The target is an HPr family phosphocarrier protein: MTEKTVVIGSSLDARQAALFVQTASKFDCNIQVAIGDKKINAKSIMGTIALGIVEGQTAVITADGRDEGNAAEELCRLLA

The starting binder is a nanobody of 124 residues: EVQLVESGGGLVQPGGSLRLSCAASGFISRILAMGWFRQAPGQEREFVALILWRGGSTDYSDSAKGRFTISRDNAKNTVYLQMNSLKPEDTGVYFCAAARFMSNGRSASDYDYWGQGTQVTVSS

Predicted complex (target, then binder):
Amino acid sequence: MTEKTVVIGSSLDARQAALFVQTASKFDCNIQVAIGDKKINAKSIMGTIALGIVEGQTAVITADGRDEGNAAEELCRLLA
Amino acid sequence: EVQLVESGGGLVQPGGSLRLSCAASGFISRILAMGWFRQAPGQEREFVALILWRGGSTDYSDSAKGRFTISRDNAKNTVYLQMNSLKPEDTGVYFCAAARFMSNGRSASDYDYWGQGTQVTVSS
């Protein structure tokens, strides 16, 4: 299991949320995004939109599985 | 992008003190943490200390605990490393680094941005 913390560099609109989910879906692992008490599956478009990813928030990306290291790093780069 | 400029290095006798500074400029709003690493000749870069940009939590290597203090001035976007009770083994180039994301912040691979380094020499 790999866990990385990131400060959100810019808010995600619907298009950017779709890109985030598409990117997450390429990896063979379970991926969670947490902001405060809210946690969602990074591969869920409805969850990602509901999370409301906004510039300046602190997110924790947790990846667990075969691709966990690459997944956590790439998703953090996307959000930073 | 983020630019980091270190200063404050120099030659000091054992037992002496130095204060290093690292001024950050550019897209600093995206910085999660800043840290200090050092590299002695023939050695890999070694973690010294970090400070979270928000909240101000700090972490230190075992060799730094009790002797070094990391602090920040957010108004000046500057991080400091106060080094006391210096020993010859502290000799090396000290690098400031900044991370947009990290695991625990103790590995150089967690840091995206690096300064050029400032030399610290501790000898009689």
């Amino acid at each position: 299991m790999t866990e990385k913390t990131v400060v959100i560099g810019s808010s995600l609109d619907a298009r950017q949320a779709a890109l985030f989910v598409q990117t997450a879906s390429k990896f063979d692992c379970n991926i969670q995004v947490a902001i405060g008490d809210k946690k969602i599956n990074a591969k869920s478009i409805m969850g990602t939109i509901a999370l409301g990813i906004v510039e300046g928030q602190t997110a924790v990306i947790t990846a667990d599985g075969r691709d966990e290291g690459n997944a956590a790093e790439e998703l953090c780069r996307l959000l930073a | 992008e983020v630019q980091l400029v270190e200063s404050g290095g120099g030659l000091v006798q054992p037992g002496g003190s130095l204060r290093l500074s690292c001024a950050a400029s550019g897209f600093i709003s995206r910085i999660l943490a800043m840290g200090w690493f050092r590299q002695a000749p023939g050695q890999e870069r070694e973690f010294v200390a970090l400070i979270l940009w928000r909240g101000g939590s700090t972490d230190y290597s075992d060799s730094a605990k009790g002797r070094f203090t990391i602090s920040r001035d957010n108004a000046k976007n500057t991080v400091y490393l106060q080094m006391n009770s210096l020993k010859p083994e502290d000799t090396g180039v000290y690098f400031c680094a900044a991370a947009r994301f990290m695991s625990n912040g103790r590995s150089a691979s967690d840091y995206d941005y690096w300064g050029q380094g400032t030399q610290v020499t501790v000898s009689s």

The site of interest combines target strand residues E3 to V7 and G56 to T58 with a helical surface bearing E73, C76 and R77, bordered by loop residues G9, E55 and A80. Chemically, it mixes small hydrophobic side chains with polar and charged ones. Numbering runs sequentially along each chain, with no antibody scheme applied.

The structures and outcomes here are all predictions, with no measurements behind them. Each round tests a mutation against the incumbent, the best design so far. At the outset that is the starting nanobody, which cannot be placed on the target with confidence.

## Round 1: position 102

With M to F at position 102, in CDR3, the nanobody's predicted grip on the target loosens. A flexible thioether gives way to a rigid aromatic ring, but neither design has a reliable pose, so the loss cannot be traced to a contact. The starting design stays.

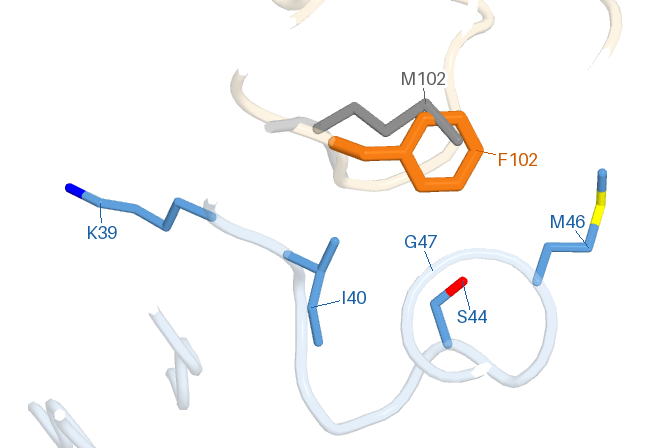
M to F at position 102, with the old binder laid onto the new pose, the old side chain gray, the new one orange, and target K39, I40, S44, M46 and G47 blue. Here and below, any dashes link polar atoms that lie close in one sampled model; only those that persist from model to model count as bonds in the text.

## Round 2: position 30

Where R to F at position 30 is made, the computed affinity slips. This takes a positive charge out of CDR1 and puts a hydrophobic ring in its place. The binder's placement is uncertain before and after, so the cause is open, and R30 is kept.

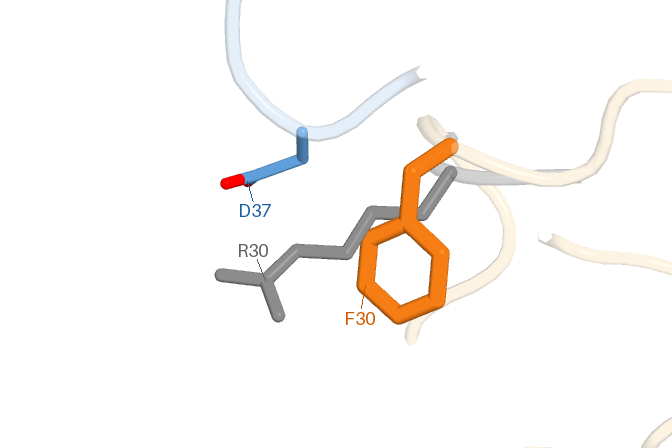
R to F at position 30, with the old binder laid onto the new pose and target D37 drawn.

## Round 3: position 54

Were the binder to take on R to S at position 54, the expected result would be a loss of binding. Serine has neither the reach nor the charge of this CDR2 arginine, though without a dependable pose we cannot tell whether either matters. The incumbent is unchanged.

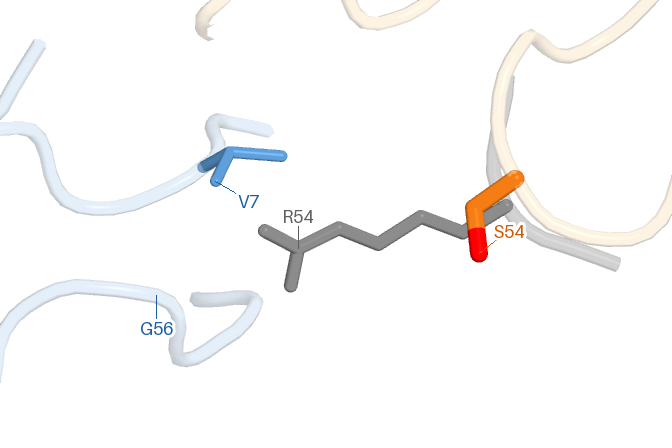
R to S at position 54, shown with target V7 and G56.

## Round 4: position 54

Next is R to T at position 54, and predicted affinity worsens. Threonine is another short hydroxyl side chain, this time branched. Again there is no trustworthy interface to interpret, and the starting design remains the incumbent.

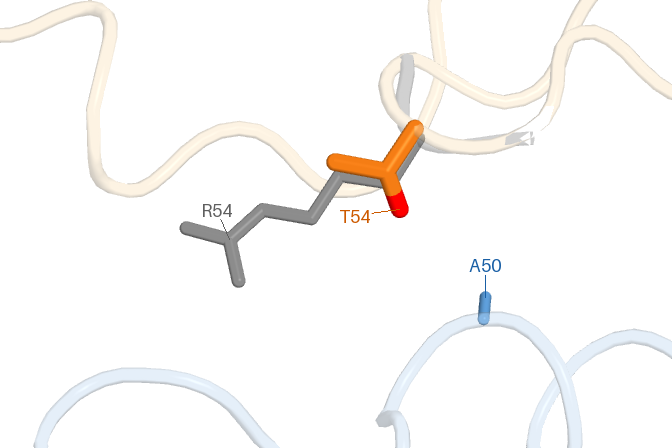
R to T at position 54, with the old binder laid onto the new pose and target A50 drawn.

## Round 5: position 32

The mutation L to N at position 32 amounts to a setback for modelled binding. It replaces a hydrophobic CDR1 side chain with a polar amide of similar size. Neither complex is defined well enough to show what that costs locally, and the leucine stays.

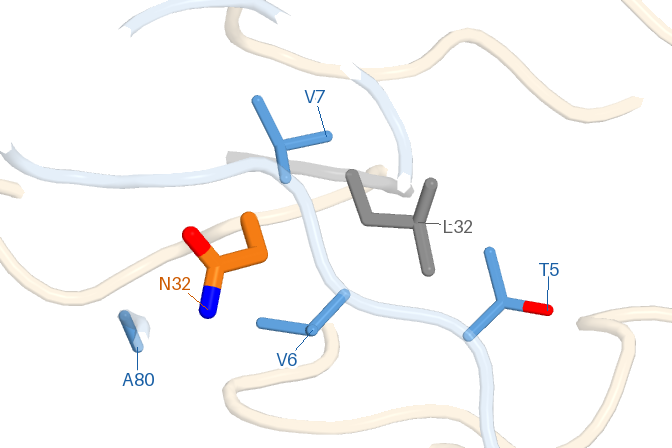
L to N at position 32, shown with target T5, V6, V7 and A80.

## Round 6: position 101

In CDR3, F to Y at position 101 strengthens predicted binding. The phenylalanine design had no credible placement, whereas this one has an interface we can read. Binder Y101 lies against target V6, E73, C76, R77 and A80, spanning strand and helix, and hydrogen-bonds to E73.

The only chemical addition is a hydroxyl. My inference is that the ring suits the nonpolar parts of this patch while the hydroxyl helps fix its orientation through the glutamate. This variant becomes the incumbent.

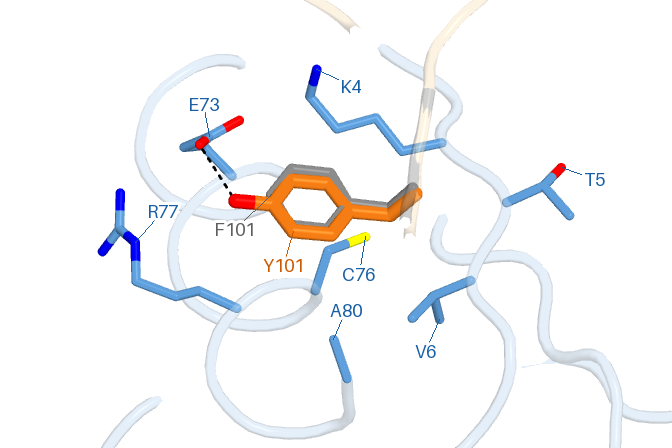
F to Y at position 101, shown with target K4, T5, V6, E73, C76, R77 and A80.

## Round 7: position 101

With Y to L at position 101, the modelled grip loosens sharply. The tyrosine bridged target V6 and the helix and bonded to E73; with leucine, the binder no longer docks convincingly. Since both leucine and phenylalanine fall short, hydrophobicity alone seems insufficient here, and the ring and hydroxyl probably work together. Y101 is retained.

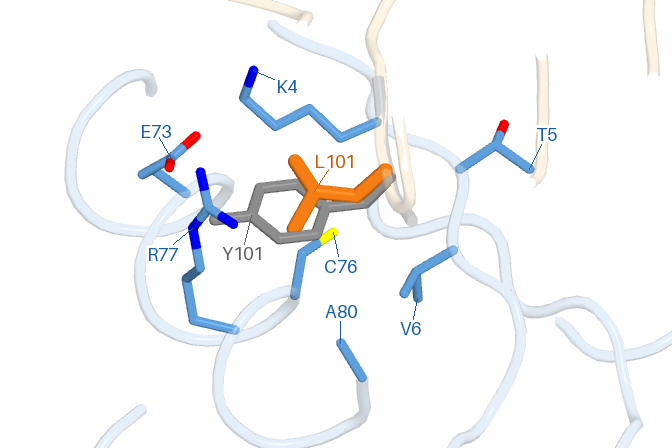
Y to L at position 101, shown with target K4, T5, V6, E73, C76, R77 and A80.

## Round 8: position 32

When L to N at position 32 is made on the Y101 background, predicted affinity falls steeply. In the incumbent, binder L32 rests on target T5 and V7, while the asparagine variant has no reliable pose. The methyl groups of those strand residues make a natural partner for leucine, and an amide would probably pay to shed its water there with little return. L32 stays.

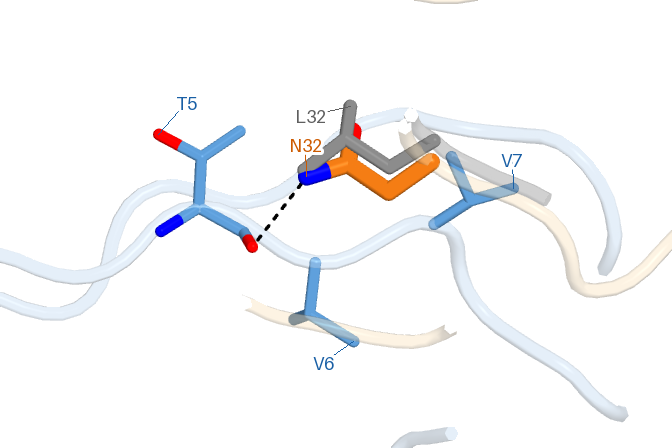
L to N at position 32, shown with target T5, V6 and V7.

## Round 9: position 110

Giving the binder D to E at position 110 brings an improvement in computed binding. The aspartate only grazes target K4, and the glutamate, with the same charge and an extra methylene, makes no persistent contact with the target. The contacts therefore do not explain the gain. E110 is carried forward alongside Y101.

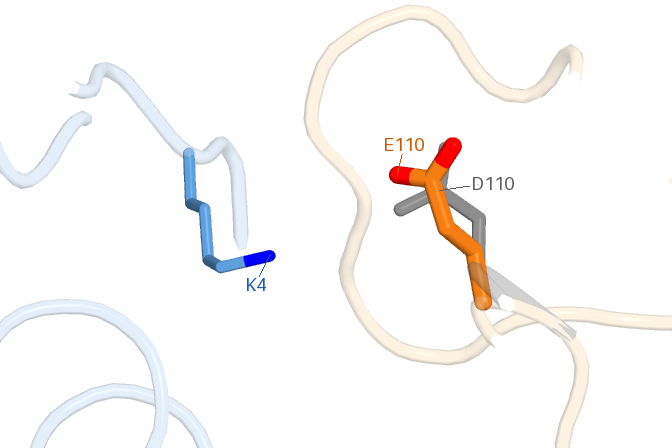
D to E at position 110, shown with target K4.

## Round 10: position 100

For R to W at position 100, predicted affinity is much worse. Binder R100 makes a main-chain hydrogen bond with the backbone of target V7 and leans on A80, although it also sits near the like charge of target R77.

Tryptophan removes that potential repulsion, yet confidence in the pose is lost. Perhaps the broad indole cannot fit while the backbones stay paired, as a flexible arginine can. The incumbent holds.

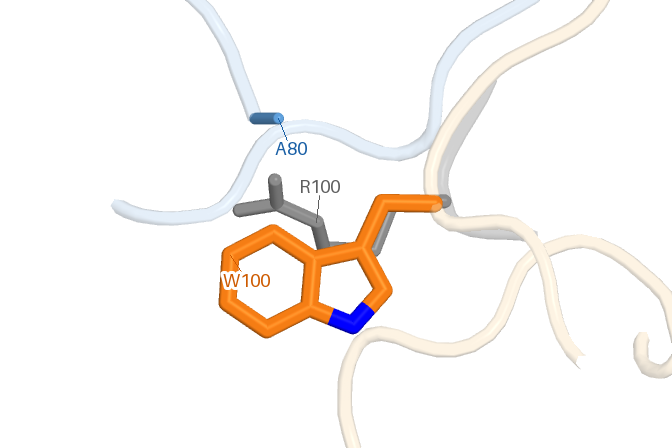
R to W at position 100, shown with target A80.

## Round 11: position 102

On the present incumbent, M to F at position 102 is a large predicted setback. Binder M102 pairs with target T5 through a hydrogen bond between their backbones, and the phenylalanine variant cannot be placed reliably. Phenylalanine has the same backbone groups, so that bond alone does not explain the result; the ring may be hard to accommodate with the chains so close. M102 is kept.

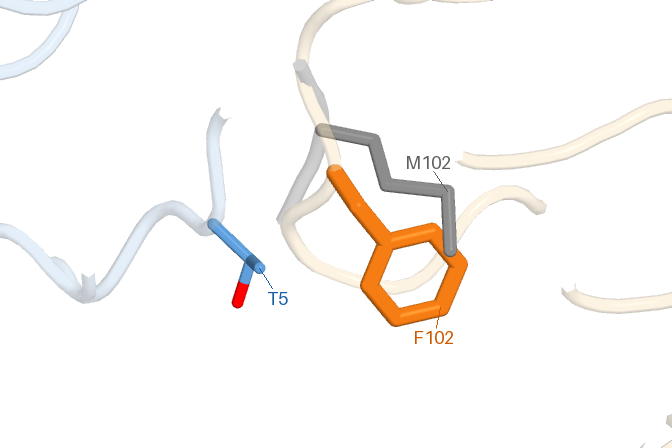
M to F at position 102, with the variant laid onto the earlier design's pose and target T5 drawn.

## Round 12: position 54

In CDR2, R to Q at position 54 weakens modelled binding. The arginine hydrogen-bonds to the backbone of target G56, whereas the glutamine bonds to target T58. Elsewhere, binder R30 gains a bond to the backbone of target G9, and binder R100 is no longer close to target R77. Those shifts look neutral or helpful, so the contacts give no clear reason for the loss. R54 stays.

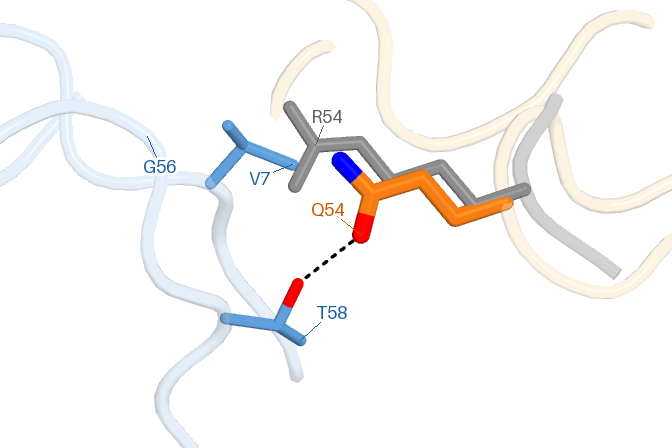
R to Q at position 54, shown with target V7, G56 and T58.

## Round 13: position 30

With R to W at position 30, the computed grip loosens. Binder R30 hydrogen-bonds to the backbone of target A80, while the tryptophan merely brushes V7 and G9. Target R77 also loses both its proximity to binder R100 and a hydrogen bond it makes with binder Y101 in the incumbent.

Both aromatics tried here fare worse than arginine, suggesting that a flexible polar side chain suits this position better than a ring. The mutation is dropped.

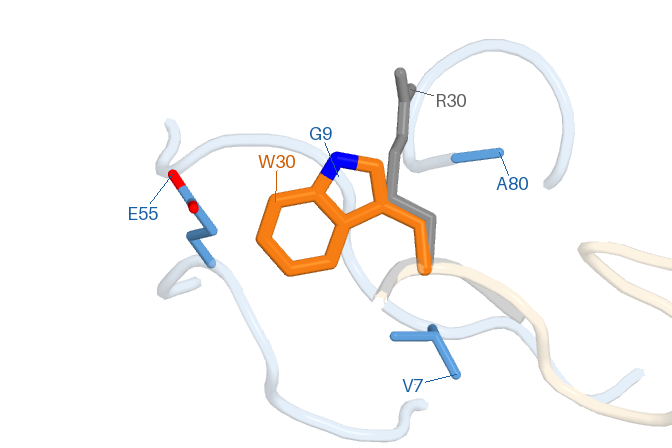
R to W at position 30, shown with target V7, G9, E55 and A80.

## Round 14: position 29

Where S to Y at position 29 is made, predicted affinity climbs. This CDR1 serine has only glancing contact with target V7, and the tyrosine touches V7 and E55 just as lightly. Elsewhere, binder R54 now packs against target V7, binder R100 is no longer near the like charge of target R77, and binder Y101 gives up its bond to R77.

The benefit may be indirect, perhaps through the new R54 packing, since the same changes at R77 accompanied a loss in round 13. Y29 joins Y101 and E110 in the incumbent.

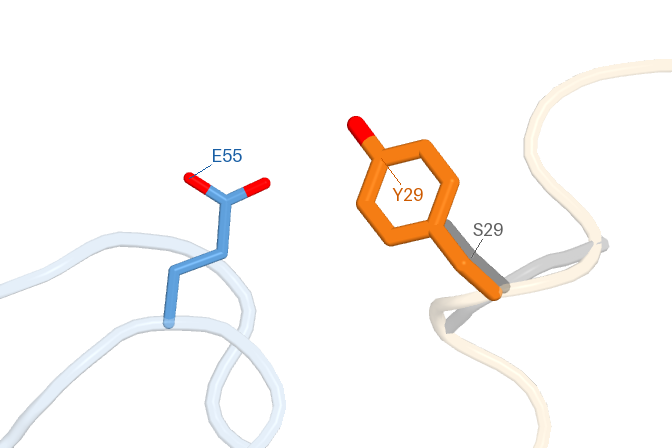
S to Y at position 29, shown with target E55.

## Round 15: position 54

Were the binder to take on R to N at position 54, we would expect essentially no change in binding. The arginine lies against target V7 and hydrogen-bonds to T58 and the G56 backbone, while asparagine scarcely reaches T58.

The contacts do not explain this tolerance, particularly as serine, threonine and glutamine all did worse, albeit on earlier backgrounds. I would not call the arginine's bonds essential. With nothing gained, the incumbent keeps R54.

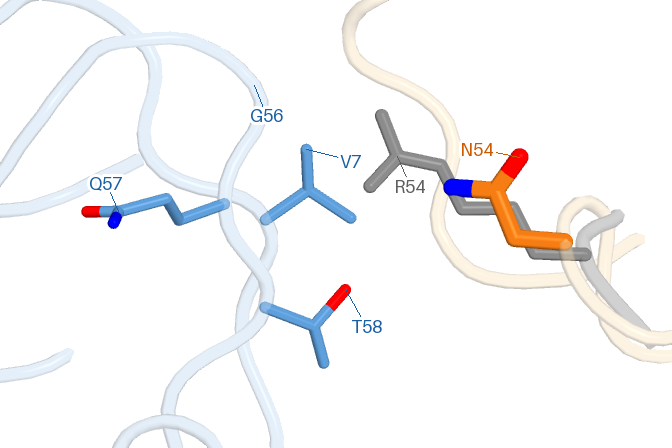
R to N at position 54, shown with target V7, G56, Q57 and T58.

## Round 16: position 31

For I to A at position 31, computed affinity worsens greatly. Both side chains only skim target V7, and the accompanying change is the loss of the hydrogen bond from binder R54 to target T58. That seems too little to account for the drop, given round 15. Isoleucine's bulk may instead support the shape of CDR1 and its neighbours, though that is conjecture. I31 stays.

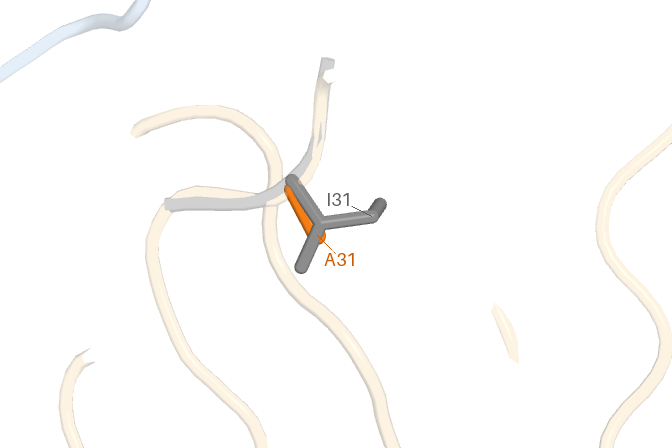
I to A at position 31, with no target residue close enough to be drawn.

## Round 17: position 102

With Y29 now present, M to F at position 102 is a major setback for predicted binding. The incumbent has the main-chain bond between binder M102 and target T5, and the variant lacks a dependable pose. Phenylalanine has lost on every background tried, which points to a poor fit of the ring itself. The methionine remains.

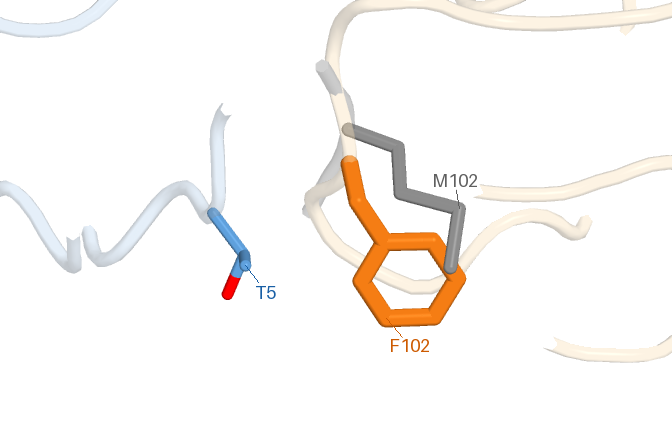
M to F at position 102, with the variant laid onto the earlier design's pose and target T5 drawn.

## The resulting design

The best design overall is the incumbent from round 14: EVQLVESGGGLVQPGGSLRLSCAASGFIYRILAMGWFRQAPGQEREFVALILWRGGSTDYSDSAKGRFTISRDNAKNTVYLQMNSLKPEDTGVYFCAAARYMSNGRSASEYDYWGQGTQVTVSS

It carries S to Y at position 29, F to Y at position 101 and D to E at position 110. Its predicted binding is far better than that of the start, and its interface is modelled with moderate confidence.

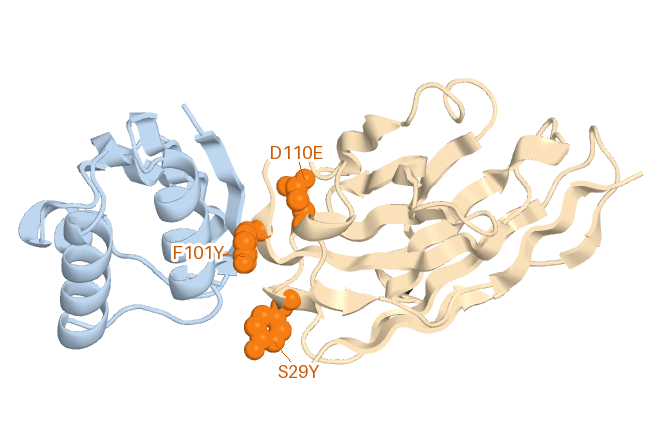
The whole final complex, with the target pale blue, the binder pale orange and the side chains that differ from the start as orange spheres.

## What this target wants

The predictions favor a CDR3 that runs along the target's strand. Binder R100 and M102 pair backbone to backbone with target V7 and T5, and binder S103, never varied here, hydrogen-bonds to target K4 and the backbone of E3. Within that stretch they favor tyrosine at 101, packed between strand and helix and bonded to target E73, flanked by long, flexible side chains at 100 and 102.

In CDR1, they favor hydrophobic leucine at 32 over target T5 and V7, isoleucine's bulk at 31 and arginine at 30. Binder R54 reaches target V7, G56 and T58, though asparagine serves about as well. Binder Y29 and E110 improve predicted binding with little or no direct contact.

The changes to avoid, by these predictions, are bulky aromatics at binder positions 30, 100 and 102, a purely hydrophobic residue at 101, a polar amide at 32, truncation at 31, and serine, threonine or glutamine at 54.